# Tuning a nanobody against a clostridial MarR-type protein

Our target is an HTH marR-type domain-containing protein from Clostridia.

Target sequence: MIQDYNAIPVDTLFNQLNEKANEVYKFVMLYSQYMSEQHYYGVGIPINMVEIHTLTAIEENPGITISQLASMWQRTNSALSQTATKLEQKGYIIRRKDPNNARNVQLYATESGQELSVAHKAYDTMNVTQTLQELSRSCTPQQIDNFFYVLHAYIQLLEQDQE

Starting nanobody, numbered sequentially along the chain: QVQLVESGGGLVQAGGSLRLSCAASGSISSRPIMGWYRQAPGKQRELVAAIARNGITYYADSVKGRFTISRDNAKNTVYLQMNSLKPGDTAVYYCNLYQNGYFPSEEYWGQGTQVTVSS

This is the structural model for those sequences.
Amino acid sequence: MIQDYNAIPVDTLFNQLNEKANEVYKFVMLYSQYMSEQHYYGVGIPINMVEIHTLTAIEENPGITISQLASMWQRTNSALSQTATKLEQKGYIIRRKDPNNARNVQLYATESGQELSVAHKAYDTMNVTQTLQELSRSCTPQQIDNFFYVLHAYIQLLEQDQE
Amino acid sequence: QVQLVESGGGLVQAGGSLRLSCAASGSISSRPIMGWYRQAPGKQRELVAAIARNGITYYADSVKGRFTISRDNAKNTVYLQMNSLKPGDTAVYYCNLYQNGYFPSEEYWGQGTQVTVSS
């Protein structure tokens, strides 16, 4: 709902808007810390969220290239190449040259990478479901839906600014 | 600070049934996910079934329709009812507890219980 911002004293409006911006900042900082934390998915070696999501993208898209992954996640080729190297060193993916273009390197999940990806998808689904249930203790379903709707719109604005 | 005690493994004929139990004690969060992994000799450990505190379940495709995971929240215990067992189900079964902490995440394992399915 749009408020009449002309009816609010300037200092009060500034404080209200600054509080909203600070909530976004705090959310991003906390979620970034969560994404960087090491986790175990029953296969012995700790792995962070960037690595495990990259593995699942490879598992779901056999033969995907670094450039395709970088486009998918709005990341640099260098950052994704480093992640792929770590996954390869851990034995979760392999690299093969594209038979139709020897300069393209295609990525594939190994058997152990497929098992790790399965565990990741199962636990991620369970974790998201539990988070939504916990949010519903203090938020209505409409408020939760509106959050994701606004988040989607905000992501689109940020993506447009990077063009 | 979480201990997992497994029971219920053993030797069974193909087509038979077993029920595994895993009781958790200690500092258990409000968001535990408990489940069962298995590992056959020379194979990777694989997730078999898991259940969240809210009752949402997961089953590996190889066990869907044959295995049922359930939980008793008051006892912090999970059960795996394994029906229509096949020789390919032979493995060490490990109970697992994952505490869904945003900071930090914690994971605990039982010592494992052998399940052997004879043809």
């Amino acid at each position: 709902m749009i408020q009449d911002y002309n009816a609010i004293p300037v200092d009060t409006l500034f404080n209200q808007l600054n509080e909203k911006a600070n909530e976004v900042y705090k959310f991003v900082m906390l979620y970034s810390q969560y994404m960087s934390e090491q986790h175990y998915y029953g296969v012995g070696i700790p792995i962070n969220m960037v690595e495990i999501h990259t593995l699942t993208a490879i598992e779901e898209n056999p033969g995907i290239t670094i450039s395709q992954l970088a486009s998918m996640w709005q990341r640099t080729n260098s950052a994704l190449s480093q992640t792929a190297t770590k996954l390869e060193q851990k034995g979760y993916i392999i690299r093969r040259k594209d038979p139709n273009n020897a300069r393209n390197v295609q990525l594939y999940a190994t058997e152990s990478g497929q098992e790790l990806s399965v565990a990741h998808k199962a636990y991620d689904t369970m974790n998201v479901t539990q988070t939504l249930q916990e949010l519903s203790r203090s938020c209505t379903p409409q408020q939760i839906d509106n959050f994701f709707y606004v988040l989607h719109a905000y992501i689109q604005l940020l993506e447009q600014d990077q063009e | 600070q979480v201990q997992l005690v497994e029971s219920g493994g053993g030797l069974v004929q193909a087509g038979g049934s077993l029920r595994l139990s895993c009781a958790a004690s200690g500092s258990i969060s409000s968001r535990p996910i408990m489940g069962w992994y298995r590992q056959a000799p020379g194979k990777q450990r694989e997730l078999v079934a898991a259940i969240a505190r809210n009752g949402i379940t997961y089953y590996a495709d190889s066990v869907k329709g044959r295995f049922t995971i359930s939980r008793d929240n008051a006892k912090n215990t999970v059960y795996l009812q394994m029906n229509s067992l096949k020789p390919g189900d032979t493995a060490v079964y490990y109970c697992n507890l994952y505490q869904n902490g945003y900071f930090p995440s914690e994971e605990y394992w039982g010592q494992g219980t052998q399940v052997t399915v004879s043809s």

Every structure and binding effect we discuss is inferred by computation, not observed in an experiment.

## Round 1: A52L, Y102N, E107I

We begin with three nanobody substitutions. In CDR2, A52 rests against target M126 and Q130. In CDR3, Y102 touches target Y34 and hydrogen-bonds to T131, while E107 lies against target Y40.

The combination is predicted to weaken binding sharply. No reliable bound arrangement emerges, so we have no new contacts to explain the loss, and we keep the starting design.

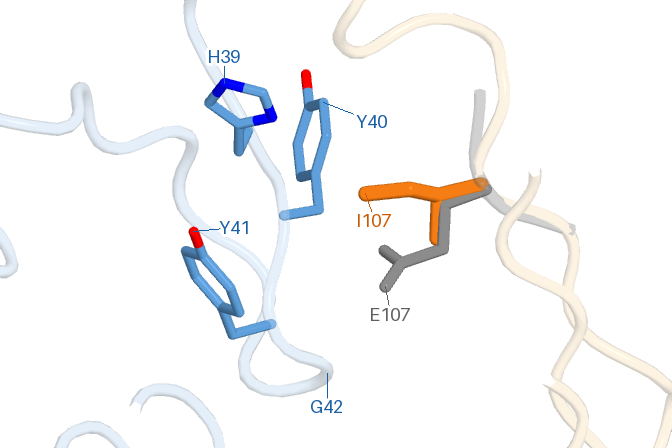
E107I is overlaid on the earlier pose, with the old side chain gray, the new one orange, and target H39, Y40, Y41 and G42 blue. Here and below, any dashes link polar atoms that lie close in one sampled model; the description keeps to bonds found in a majority of the models.

## Round 2: F103L, E107A

Both substitutions fall in CDR3. The ring of F103 nestles against target L30, Q33 and Y34, and E107 meets the target loop at Y40.

This pair is computed to be strongly unfavorable. Both side chains shrink, but the nanobody's placement becomes too uncertain to tell us whether lost packing is responsible.

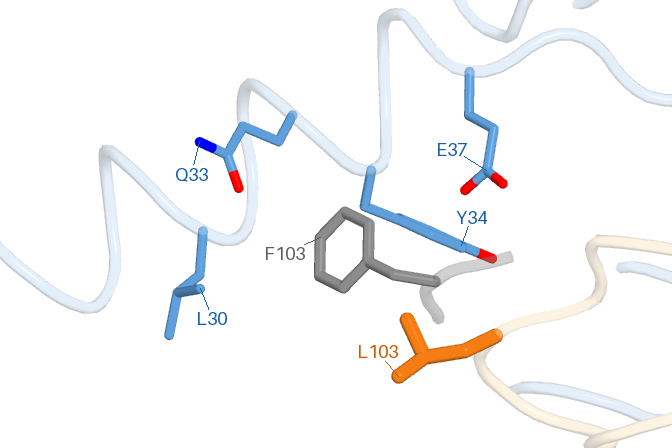
F103L is superimposed on the earlier pose beside target L30, Q33, Y34 and E37.

## Round 3: N54Q, Y58L, Y98T

In CDR2, N54 hydrogen-bonds to target Q133, and Y58 covers target A122. Over in CDR3, Y98 leans on target Y123.

The change is predicted to be highly deleterious, and it yields no convincing complex. Removing two aromatic rings from the same target helix may cost too much packing, though we cannot separate that from the longer amide at position 54.

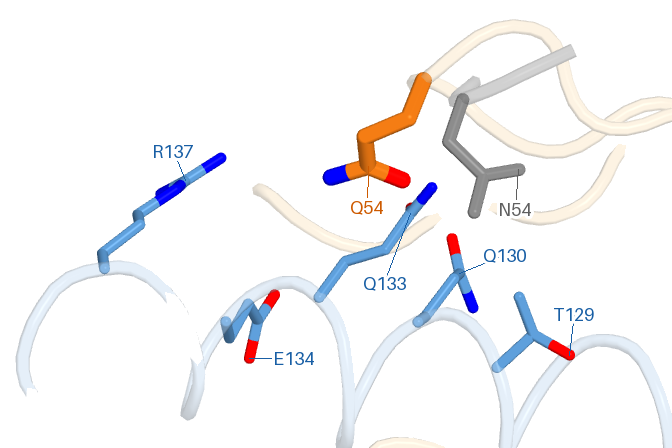
N54Q appears with target T129, Q130, Q133, E134 and R137.

## Round 4: N54L, N100L, E107L

Now three polar residues become leucine. Binder N54 and N100 hydrogen-bond to target Q133 and N127, respectively, and binder E107 contacts target Y40.

Together, the leucines are predicted to weaken binding greatly. There is no dependable structure to inspect, but a leucine side chain cannot hydrogen-bond, so lost polar contacts are a plausible cause.

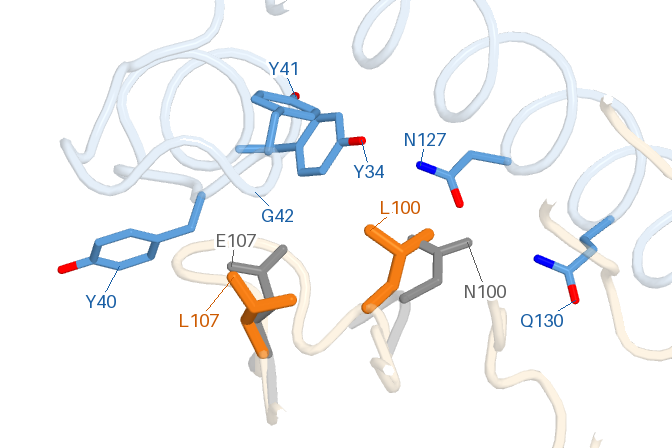
E107L and N100L are laid over the earlier pose near target Y40, G42, N127 and Q130.

## Round 5: P32N, F103I, P104S

Here P32, in CDR1, only grazes target Q130. In CDR3, F103 sits against target L30, Q33 and Y34, and its neighbor P104 has no consistent partner.

This set is predicted to be beneficial, and it becomes the running best. The new contacts are all light: N32 brushes target Q130, I103 skims the old patch plus target E37, and S104 just reaches E37 too. Binder R31 even loses its packing against target E134. The contacts don't explain the gain, though removing two prolines might let the loops settle more comfortably.

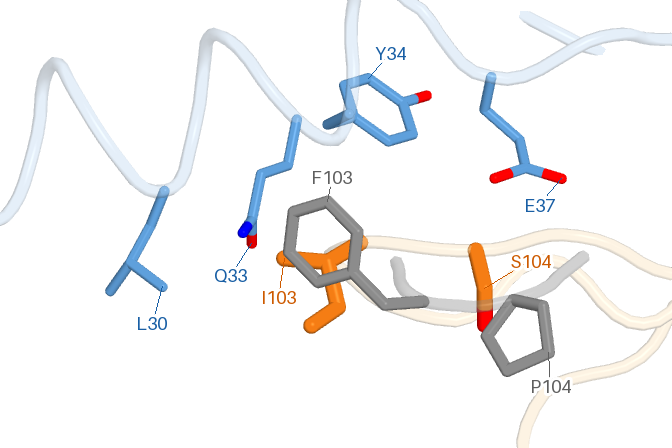
F103I and P104S are shown with target L30, Q33, Y34 and E37.

## Round 6: N54P, Y58K, Y102D

In our new running best, N54 still hydrogen-bonds to target Q133, and Y58 still covers target A122. Y102 now hydrogen-bonds to target E134.

The trio is computed to be very unfavorable, with no trustworthy binding geometry. Each substitution is a suspect: proline constrains the backbone, lysine brings charge to a small nonpolar contact, and aspartate could repel target E134.

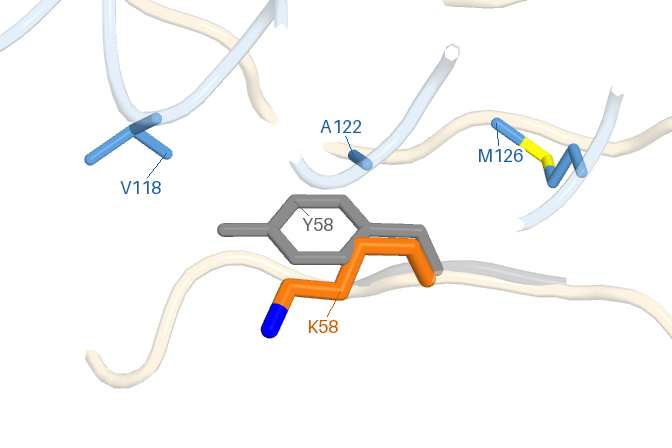
Y58K is placed on the earlier pose alongside target V118, A122 and M126.

## Round 7: R31T, A52H

Turn to R31 in CDR1. On the target, it hydrogen-bonds to T131 and the N127 backbone, lies along Q130, and forms a salt bridge with E134. Binder A52 also touches Q130.

Replacing both is predicted to be severely deleterious, and the docking becomes uncertain. Threonine probably lacks the reach and charge to maintain arginine's network, while histidine may crowd the space that alanine occupies.

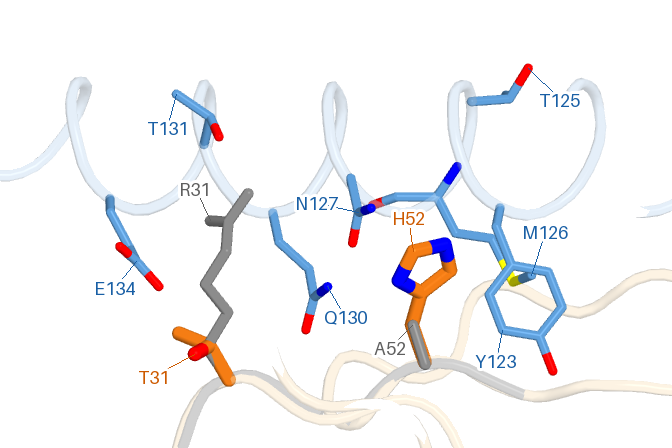
R31T and A52H are overlaid on the earlier pose with target M126, N127, Q130, T131 and E134.

## Round 8: I33V, A52S, Y58R

I33, in CDR1, fits against target Y123 and M126. Along the same helix, binder A52 meets target Q130, and binder Y58 meets target A122.

These substitutions are predicted to weaken binding substantially. Without a credible complex, we can only infer that a shorter aliphatic group, a hydroxyl and a positive charge together suit this largely nonpolar stretch poorly.

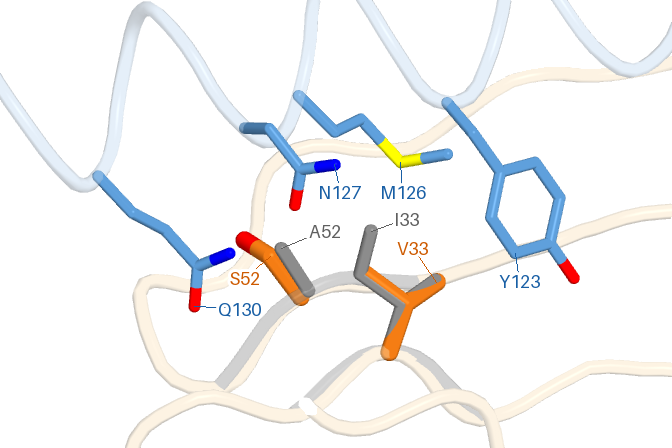
I33V and A52S are mapped onto the earlier pose beside target Y123, M126, N127 and Q130.

## Round 9: R31K, Y98D, Y102P

We return to R31 and its network with target N127, Q130, T131 and E134. Meanwhile, Y98 hydrogen-bonds to target H39 and leans on Y123, and binder Y102 hydrogen-bonds to target E134.

The result is computed to be unfavorable. K31 touches target Q130 and E134 and keeps the T131 bond, but loses the salt bridge and the N127 backbone bond. D98 hydrogen-bonds to target Y123, and P102 scarcely reaches target L30 and Y34. Binder S30 and N32 gain hydrogen bonds, apparently too little to compensate.

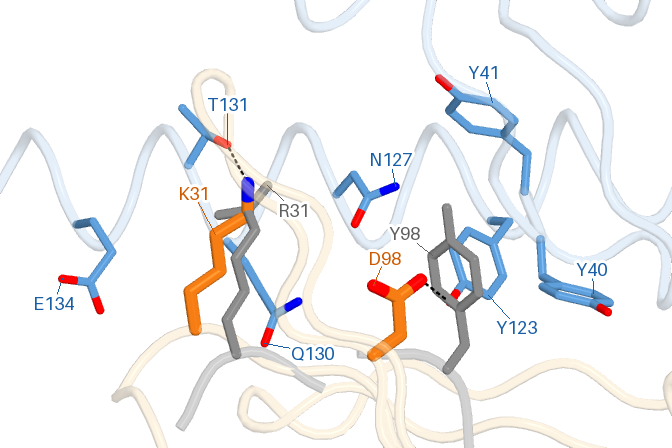
R31K and Y98D appear among target Y40, Y123, N127, Q130, T131 and E134.

## Round 10: N96Y, Y98E, Y102R

All three positions belong to CDR3. N96 hydrogen-bonds to target Y123, Y98 contacts target H39 and Y123, and Y102 bonds to target E134.

This variant is predicted to weaken binding. R102 makes a salt bridge with target E134, and Y96 rests against target Y123, but E98 hardly engages either former partner. The new charge pair may not repay the loss of the ring at position 98.

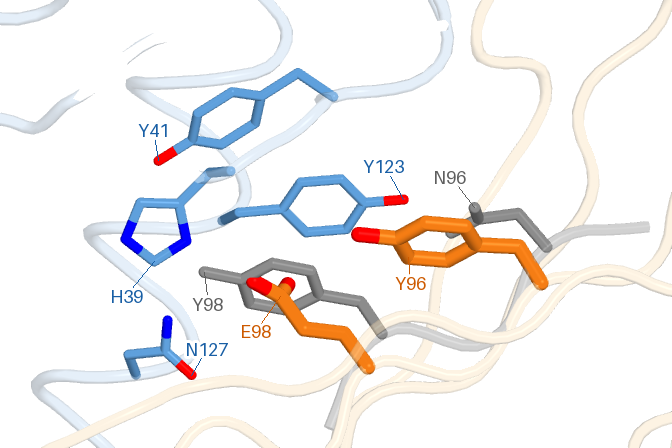
Y98E and N96Y are drawn with target H39, Y41, Y123 and N127.

## Round 11: R31Q, I33M, Y98S

R31 spans the target helix from N127 to E134. Binder I33 and Y98 share target Y123, and also reach target M126 and H39, respectively.

Changing all three is predicted to be strongly deleterious, leaving no well-defined bound position. Losing both arginine's charge and tyrosine's ring is a likely explanation, although methionine's different shape could contribute.

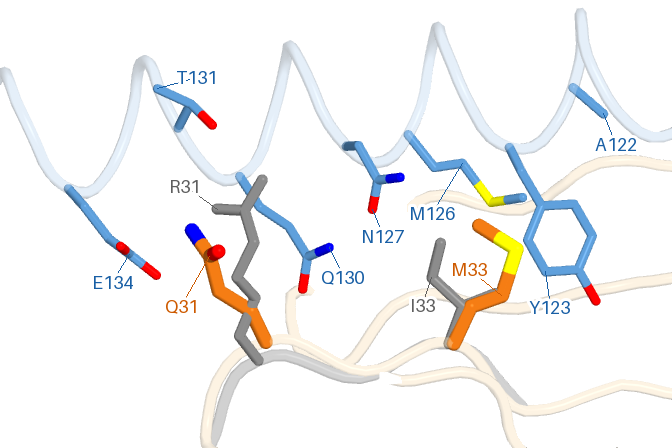
R31Q and I33M are superimposed on the earlier pose near target Y123, M126, N127, T131 and E134.

## Round 12: N54F, I56V, N96V

In CDR2, N54 hydrogen-bonds to target Q133, and I56 touches target T129. In CDR3, N96 hydrogen-bonds to target Y123.

The set is computed to be unfavorable by a wide margin. F54 lies against target Q133 without the hydrogen bond, V56 retains target T129, and V96 only brushes target Y123. Elsewhere, binder L47 loses its contact with Y123, and binder Y102 its bond to target E134, suggesting a disturbance that spreads across the interface.

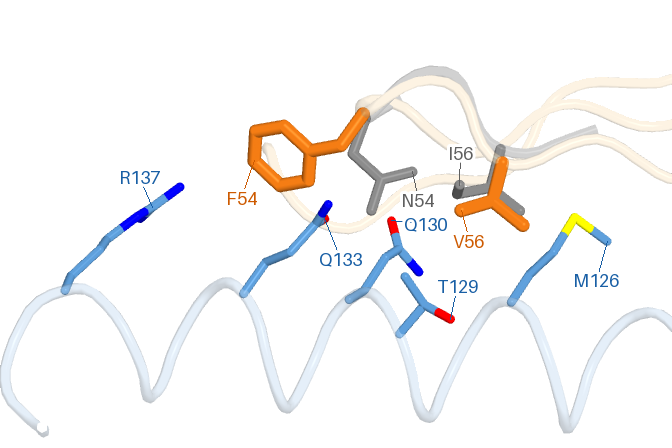
N54F and I56V are shown beside target M126, T129, Q130 and Q133.

## Round 13: R53S, T57D

Next come two other CDR2 positions. R53 makes only glancing contact with target Q130, and T57 has no regular partner on the target.

The pair is predicted to strengthen binding, so both join the running best. S53 hydrogen-bonds to target Q130, while D57 still has no steady contact. Binder R31 adds a bond to target N127, and Y102 gains packing against target E134, though N100 loses its packing against target N127. A short polar residue may suit Q130 better, but the more negative overall charge could matter too.

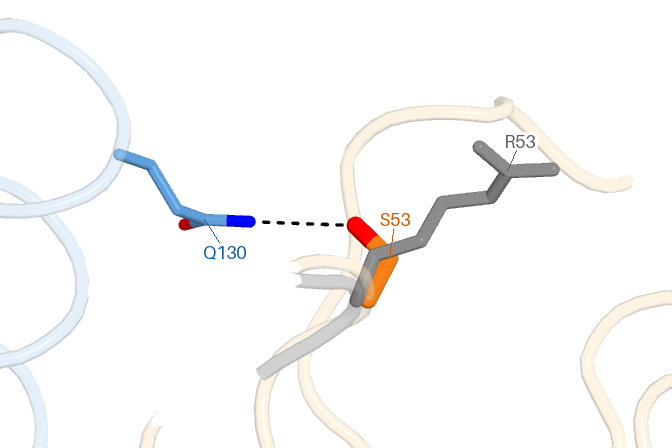
R53S is pictured with target Q130.

## Round 14: Y102H, S105P, E107S

Back in CDR3, Y102 both bonds to and rests on target E134. S105 hydrogen-bonds to target H39, while E107 touches target Y40 and bonds to the G42 backbone.

This combination is predicted to be markedly deleterious. H102 keeps the hydrogen bond, P105 presses against target E37 and H39, and S107 only skims target Y40. The nanobody shifts, and binder R31 and N96 each lose a hydrogen bond. Proline may reshape the loop, but nothing here isolates its effect.

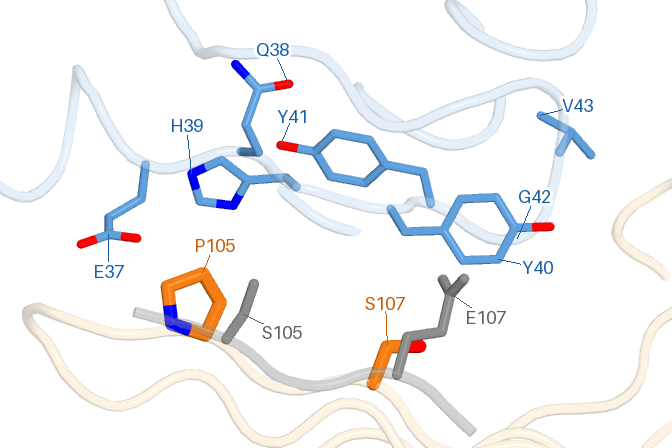
E107S and S105P appear along target residues E37 through V43.

## Round 15: S53N, I56L, E107S

S53 hydrogen-bonds to target Q130, and I56 lies against target M126 and T129. E107 holds its contacts with target Y40 and G42.

These substitutions are computed to be favorable, and we carry all three forward. N53 keeps the Q130 bond, and L56 extends its packing to target T125. S107 has little contact with target Y40, but framework R45 now bonds to Y40 and the G42 backbone, and framework Y37 reaches target V43. Those gains may outweigh losses that include binder N96's bond to target Y123. Notice that E107S also appears in round 14: a group's outcome tells us little about any one member.

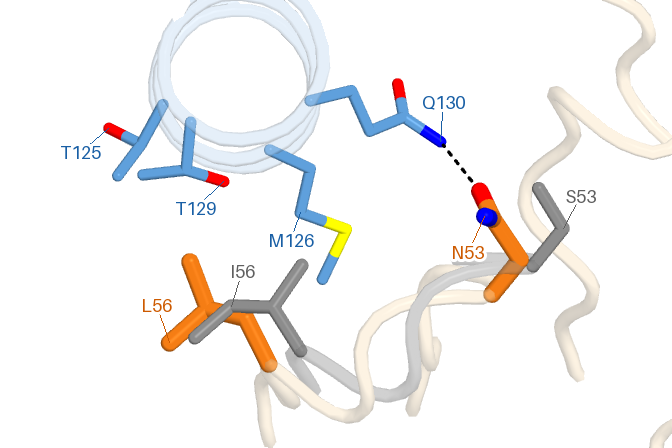
I56L and S53N are drawn beside target T125, M126, T129 and Q130.

## Round 16: R31N, Y58M, N100H

R31 engages target N127, Q130, T131 and E134. Y58 now covers target V118 and A122, and N100 hydrogen-bonds to target N127 and Q130.

The variant is predicted to weaken binding drastically, and it cannot be placed with confidence. Asparagine is probably too short to replace arginine, and it lacks the charge, though the other two substitutions may share the blame.

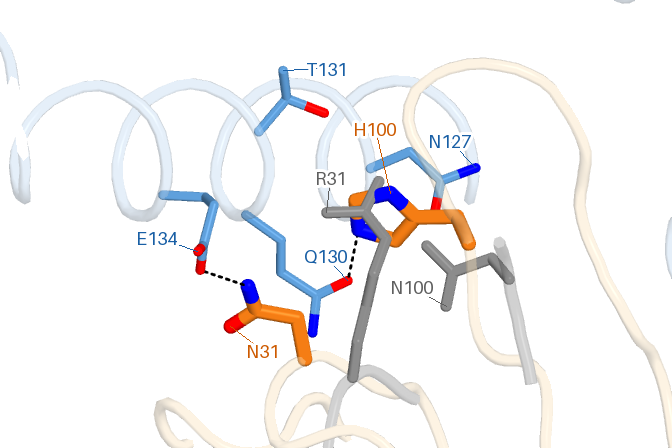
R31N and N100H are shown with target N127, Q130, T131 and E134.

## What this target wants

The overall best comes from round 15 and is predicted to bind far better than the start. It carries P32N, R53N, I56L, T57D, F103I, P104S and E107S.

Final sequence: QVQLVESGGGLVQAGGSLRLSCAASGSISSRNIMGWYRQAPGKQRELVAAIANNGLDYYADSVKGRFTISRDNAKNTVYLQMNSLKPGDTAVYYCNLYQNGYISSESYWGQGTQVTVSS

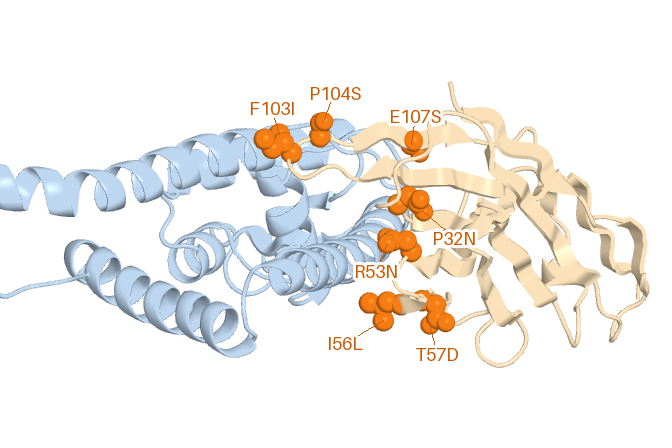
The whole final complex shows the target in pale blue and the binder in pale orange, with side chains that differ from the start as orange spheres.

So what do we take away? The predictions favor a binder that follows the target helix from V118 to E134, with nonpolar packing at one end and polar contacts at the other. For the packing, they favor aliphatic I33, L47 and L56, small A50 and A52, and aromatic Y58 and Y98, gathered around target A122, Y123 and M126.

At the polar end, they favor arginine at binder position 31, which reaches target N127, Q130, T131 and E134 at once. Every variant replacing it fares worse, even with lysine, although none changes it alone. Around it, binder N53, N54 and N100 supply compact amides for hydrogen bonding, and Y102 pairs with target E134.

A second patch involves the target loop from H39 to V43, held by binder S105 and framework Y37, R45 and W109. Nearby, binder I103 covers target Q33, Y34 and E37.

The predictions leave room for change at binder positions 32, 53, 57 and 104, which start with little or no contact, and give mixed results at 56, 103 and 107. They disfavor combinations that remove R31, replace the tyrosines at 58, 98 or 102, or trade the hydrogen-bonding side chains at 54, 100 and 105 for nonpolar ones.